The target is a polymerase beta nucleotidyltransferase domain-containing protein from Spirochaetaceae, possibly just one domain of it. Its site runs from an acidic patch, across a strand, to a loop and short helix with exposed hydrophobic side chains.

Target sequence: MARILIDEKSWIKLTGIFEKLYPKSLIWAYGSRIDGTAHSGSDLDLAIVDYGQDDRDYMGLKKAIQESNIPFLIDIFELDKLPDSFQQEIKRSYAVLYNGKVQRNLGVP

The starting design is a 90-residue minibinder: DKRFDNFIENALDLVEESLDFAEEVAEHAEKISEEDLEKLAVLIAALYALRALFEIGKKGGEEFRRLYEAAFYVLVEINKQVRRLYRKIQ

Computed backbone of the complex, before any changes:
């Protein structure tokens, strides 16, 4: 399983947003921070695989991320609204950023 | 094809979002360099062109799916560039 290249402070901020707004969501990371080519300023690319609830406030989620003061750009897309080729590329190489459907393996995966 | 229609609507939403960011940057133009203002103008022109293209797709251009998918990759990069400019006025 790929590891996400991200500093702990940013990771805590970001997962905290998902825990507050979409606690049962499934969020994947892809792109340079997964394949080992990233640096501290690289974009973080995310896909919402499942919101985990009926309410889908995509713009509200993007706003919360934008206002988090994380020091790099974060792209987030709804996976099912992306082009098929884009979805397949993501499915070939991703890591799980947040998975609220399981009781977060108390301790570790 | 509902997946194609959903994709086109998603793309148009992203265009509008990108234009909203670009407009905010333009409203605070004194906070960025002349070079960045020139870049902004090019990005806005590209966004209008992409909007026109995706509006055609909304009317049933599915036989040109590969064109619209390629345009979406371009749109994602344009959106990133506009948001980088937006960070400079924050």

All the structures and outcomes here are computed, and none has been measured. The binder meets the target with helices 1 and 3. Its K80, R83 and R84 face the acidic patch, formed by target D43, D45 and D75, while its F7 and F72 lie against the loop around target P83.

The first design carries N10->E, in helix 1, and is predicted to bind less well than the start. The asparagine rests against target K81 and hydrogen-bonds to its backbone. Glutamate keeps the contact but loses the bond, and brings a negative charge close to target E78, so repulsion probably adds to the cost.

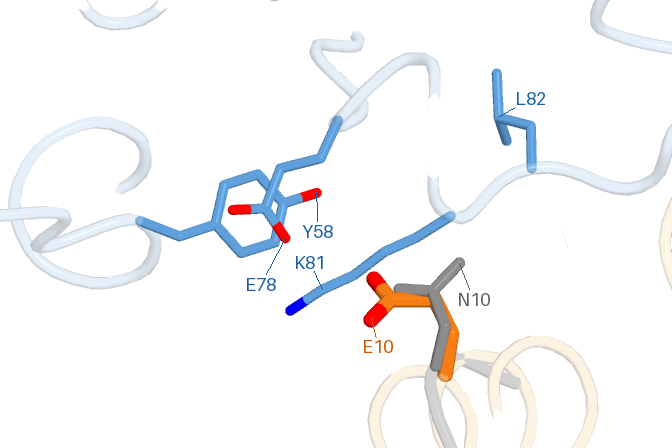
N10->E beside target Y58, E78 and K81, with the old side chain gray, the new one orange and the target's residues blue. Throughout, dashed lines are the polar contacts of just the one model drawn; the text goes by what most predictions agree on, which may be fewer bonds.

For predicted binding, K80->R in helix 3 is neutral. Arginine reproduces the lysine's salt bridges to target D43, D45 and D75, though it fits less closely against D43. The patch seems to accept either positive group, and the lysine stays.

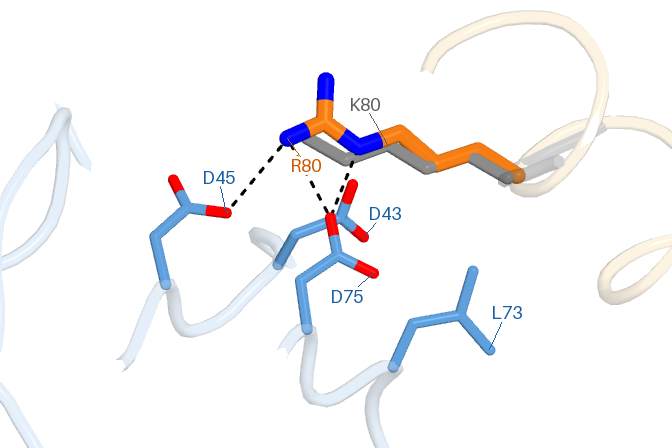
K80->R with target D43, D45, L73 and D75.

The starting binder is next altered by N10->Y, and its modelled grip tightens. Tyrosine gives up the bond to the backbone of target K81, but its ring lies against target Y58, F77, E78 and K81, and it hydrogen-bonds to Y58 and the E78 backbone. A large ring with a polar tip appears to suit this mixed surface. Binder R87 also gains contact with target F72. This becomes the best design so far.

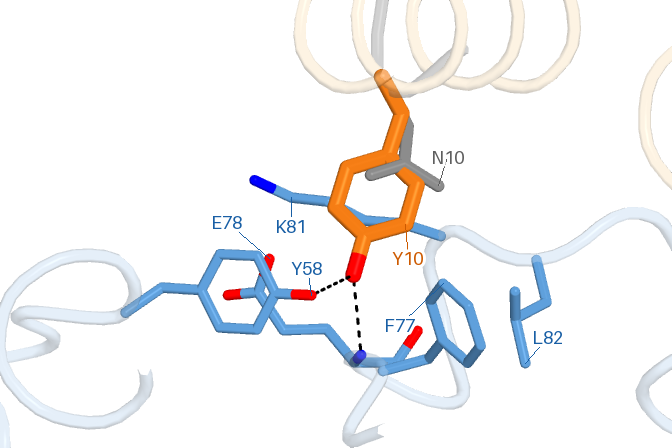
N10->Y among target Y58, F77, E78 and K81.

Set against that design, the E69->Y variant is indistinguishable in predicted binding. Both side chains, on helix 3, touch target P83, but tyrosine drops the hydrogen bond to target S85, while binder K80 picks up contact with target L73. The ring brings no evident advantage and is not kept.

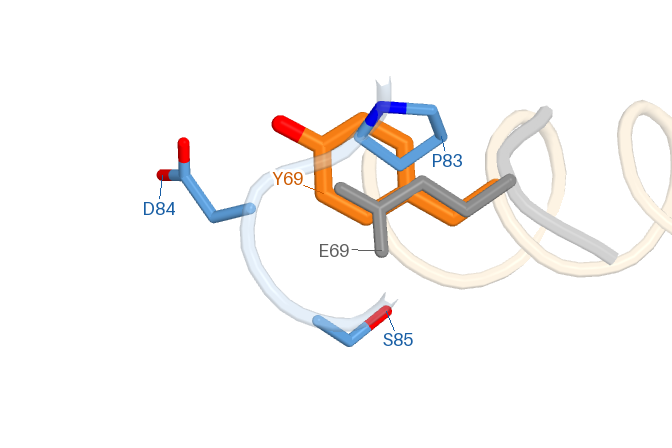
E69->Y near target P83, D84 and S85.

N6->R, in helix 1, is predicted to benefit binding and is carried forward. Neither side chain touches the target consistently, and the only difference elsewhere is that binder R87 loses its contact with target F72. The contacts do not explain this gain.

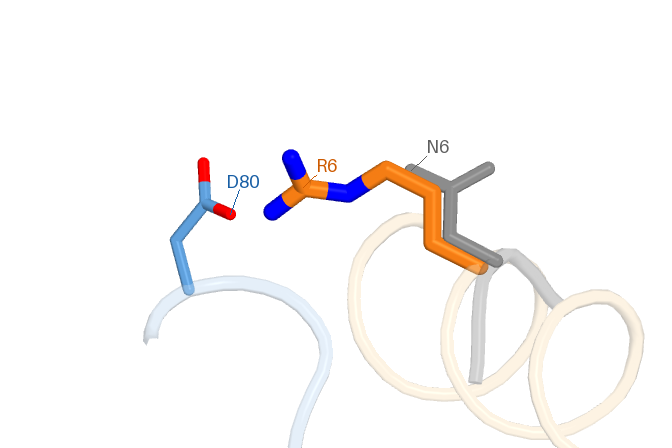
N6->R with target D80.

With R83->M in helix 3, the computed grip loosens, so the arginine stays. It lies along target L73, hydrogen-bonds to the I74 backbone and forms a salt bridge with D75. Methionine does none of this and touches target Q66 instead, and binder K80 loses its own bridge to D75. New contacts from binder L14 and Y86 apparently cannot make up for the lost charge pairing.

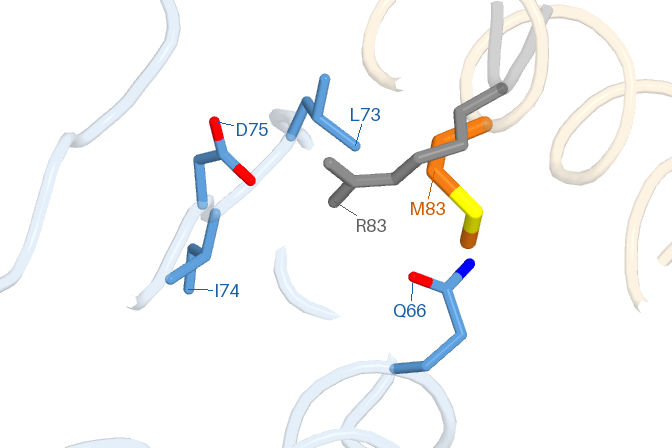
R83->M with target Q66, L73, I74 and D75.

K80->R is tried again, now alongside Y10 and R6, and predicted binding matches the best design so far. The salt bridges to target D43, D45 and D75 survive, while close contact with D43 and L73 falls away. Charge again seems to matter more than shape, and lysine is retained.

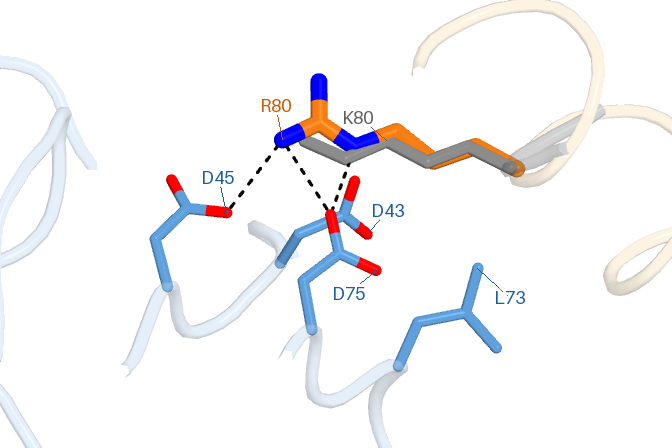
K80->R facing target D43, D45 and D75.

The helix 1 change F7->M is beneficial for modelled binding and is kept. Both side chains rest on target P83, so the visible differences lie elsewhere. Binder Y73 gains a hydrogen bond to the backbone of target F86, but binder F21, F72 and K80 each lose some contact, and binder E69 comes close to the like-charged target D84. Flexible methionine may let the helices settle better, though the contacts give no clear reason.

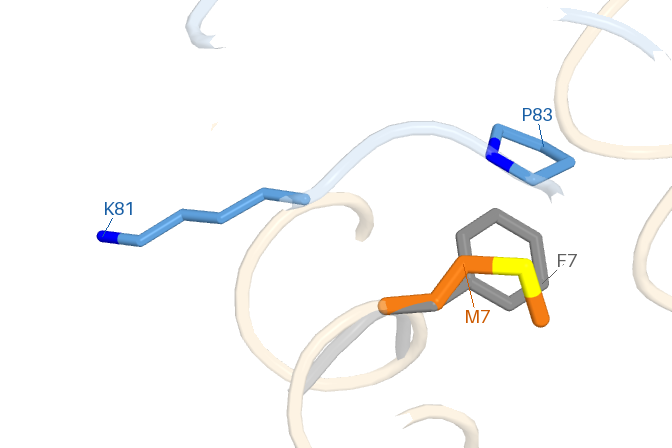
F7->M next to target K81 and P83.

Changing the binder by Q81->R leaves its predicted grip as it was. This helix 3 position makes no lasting contact with the target as either residue. A salt bridge appears between binder R65 and target D84, to no evident effect, and the glutamine stays.

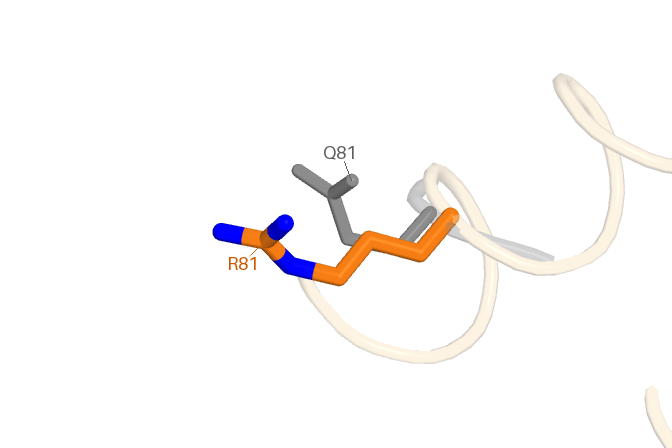
Q81->R, with no target residue close enough to be drawn.

The F72->M variant, also in helix 3, is predicted to bind far less well than the best design so far. The phenylalanine covers target L82 and P83, whereas methionine reaches only P83. Binder E69 loses its hydrogen bond to target S85 and binder K80 its bridge to target D43, although binder L14 and E17 gain contacts. The broad, rigid ring probably seats the whole helix, and it is retained.

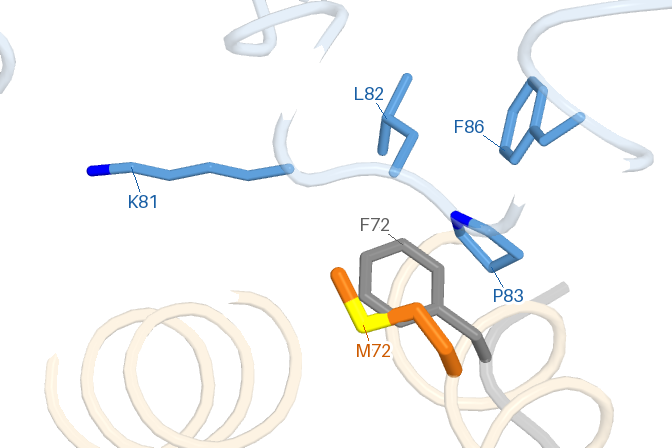
F72->M against target L82, P83 and F86.

For computed binding, Y73->R in helix 3 is beneficial. The tyrosine leans on target F86 and hydrogen-bonds to its backbone and to S85 and E89. Arginine still lies along F86 but trades those bonds for a salt bridge with E89, and binder E69 gains bonds to the backbone of target D84 and S85. A long side chain with a positive tip plausibly suits a ring with an acid beside it. This is the new best design so far.

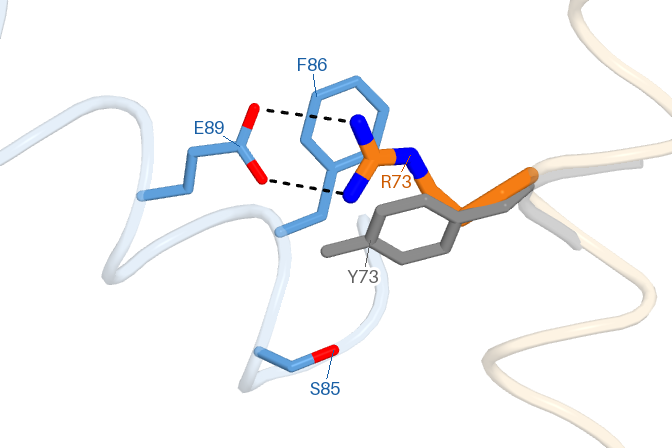
Y73->R with target S85, F86 and E89.

The binder is then altered by Y10->F, and its predicted grip loosens greatly. The ring still meets target Y58, F77 and K81, but the hydrogen bonds to Y58 and the E78 backbone go, as does the close fit against E78. Only the hydroxyl has been removed, which argues that it does much to anchor the ring. Tyrosine stays.

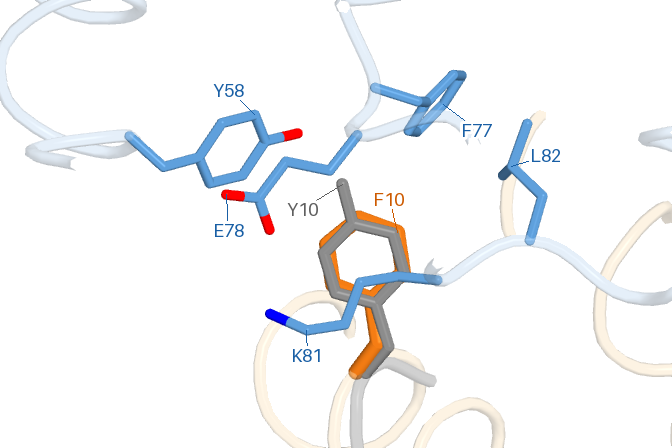
Y10->F among target Y58, F77, E78 and K81.

The M7->F variant, which restores the starting residue, is modelled as inferior to the best design so far. Either side chain touches target P83. With phenylalanine, binder F72 regains target F86, but binder E69 loses its bonds to the backbone of target D84 and S85. Methionine has now been favored in both directions, perhaps through its effect on neighboring contacts, and it remains.

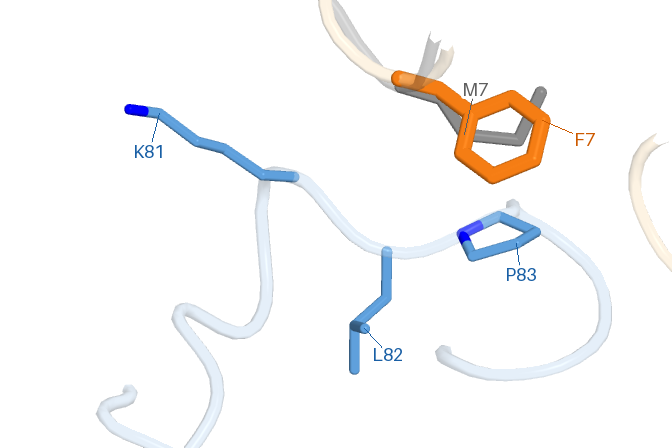
M7->F next to target K81, L82 and P83.

Y10->K is strongly detrimental to predicted binding and is dropped. Lysine keeps a hydrogen bond to target Y58 and touches F77, but it loses the ring's contacts with Y58, E78 and K81 and the bond to the E78 backbone. Taken with the phenylalanine result, this suggests that the position needs the ring and the polar tip together.

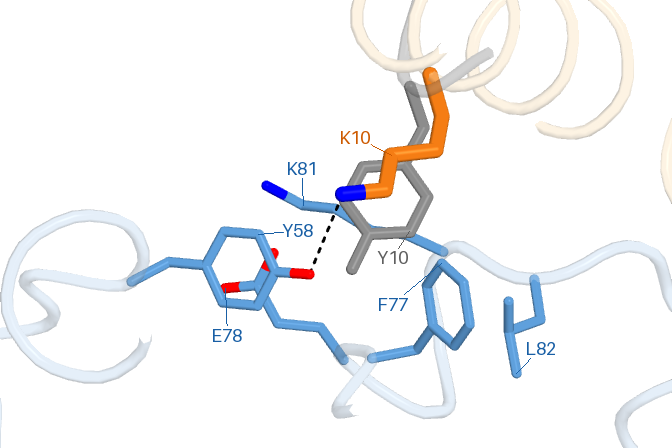
Y10->K with target Y58, F77, E78 and K81.

With R73->P, the modelled grip weakens. Proline still touches target F86 but cannot form the salt bridge to E89, and having no backbone NH it may also strain helix 3. New contacts from binder Y10, Y68 and F72 do not appear to compensate, so arginine is kept.

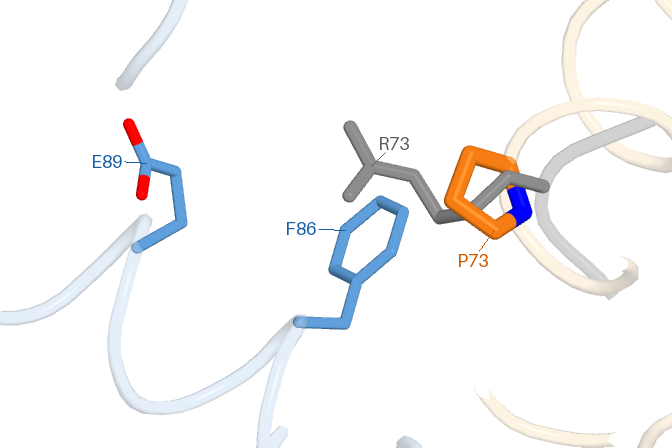
R73->P with target F86 and E89.

Against the best design so far, R3->L is predicted to bind less well. The arginine, near the start of helix 1, forms a salt bridge with target D84, while leucine only grazes target D80. Binder E69 also loses its bond to the backbone of target S85, though binder R73 gains a hydrogen bond to that serine. This acidic edge of the site seems to prefer a positive partner, and R3 stays.

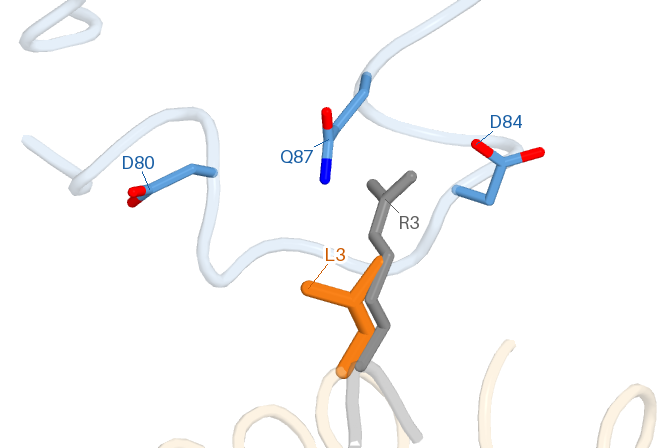
R3->L near target D80, D84 and Q87.

The best design overall combines N6->R, F7->M, N10->Y and Y73->R. It is predicted to bind far better than the start, with a confidently modelled interface.

Final sequence: DKRFDRMIEYALDLVEESLDFAEEVAEHAEKISEEDLEKLAVLIAALYALRALFEIGKKGGEEFRRLYEAAFRVLVEINKQVRRLYRKIQ

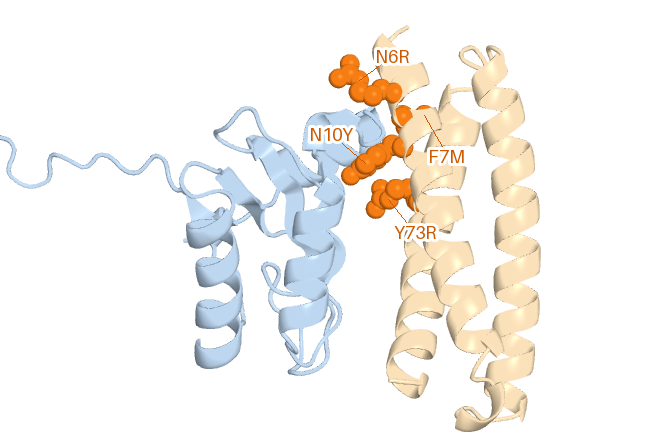
The whole final complex, with the target pale blue, the binder pale orange and the side chains that differ from the start as orange spheres.

For this target, the predictions favor two aromatic anchors on the binder: a tyrosine at 10, whose ring and hydroxyl serve target Y58, F77 and E78, and a phenylalanine at 72, covering target L82 and P83. Around them they favor positive side chains facing the target's acids: arginine at 3 for D84, arginine at 73 for E89 and the F86 ring, arginine at 83 for D75, and lysine or arginine at 80 for D43, D45 and D75. Methionine is preferred to phenylalanine at binder position 7, and arginine to asparagine at 6, for less clear reasons, while 69 and 81 tolerate the changes tried.

The predictions argue against an acid at binder position 10, next to target E78, against hydrophobic replacements for the arginines at 3 and 83, and against proline at 73. Above all, they warn against giving up the ring or hydroxyl of binder Y10, or the ring of binder F72.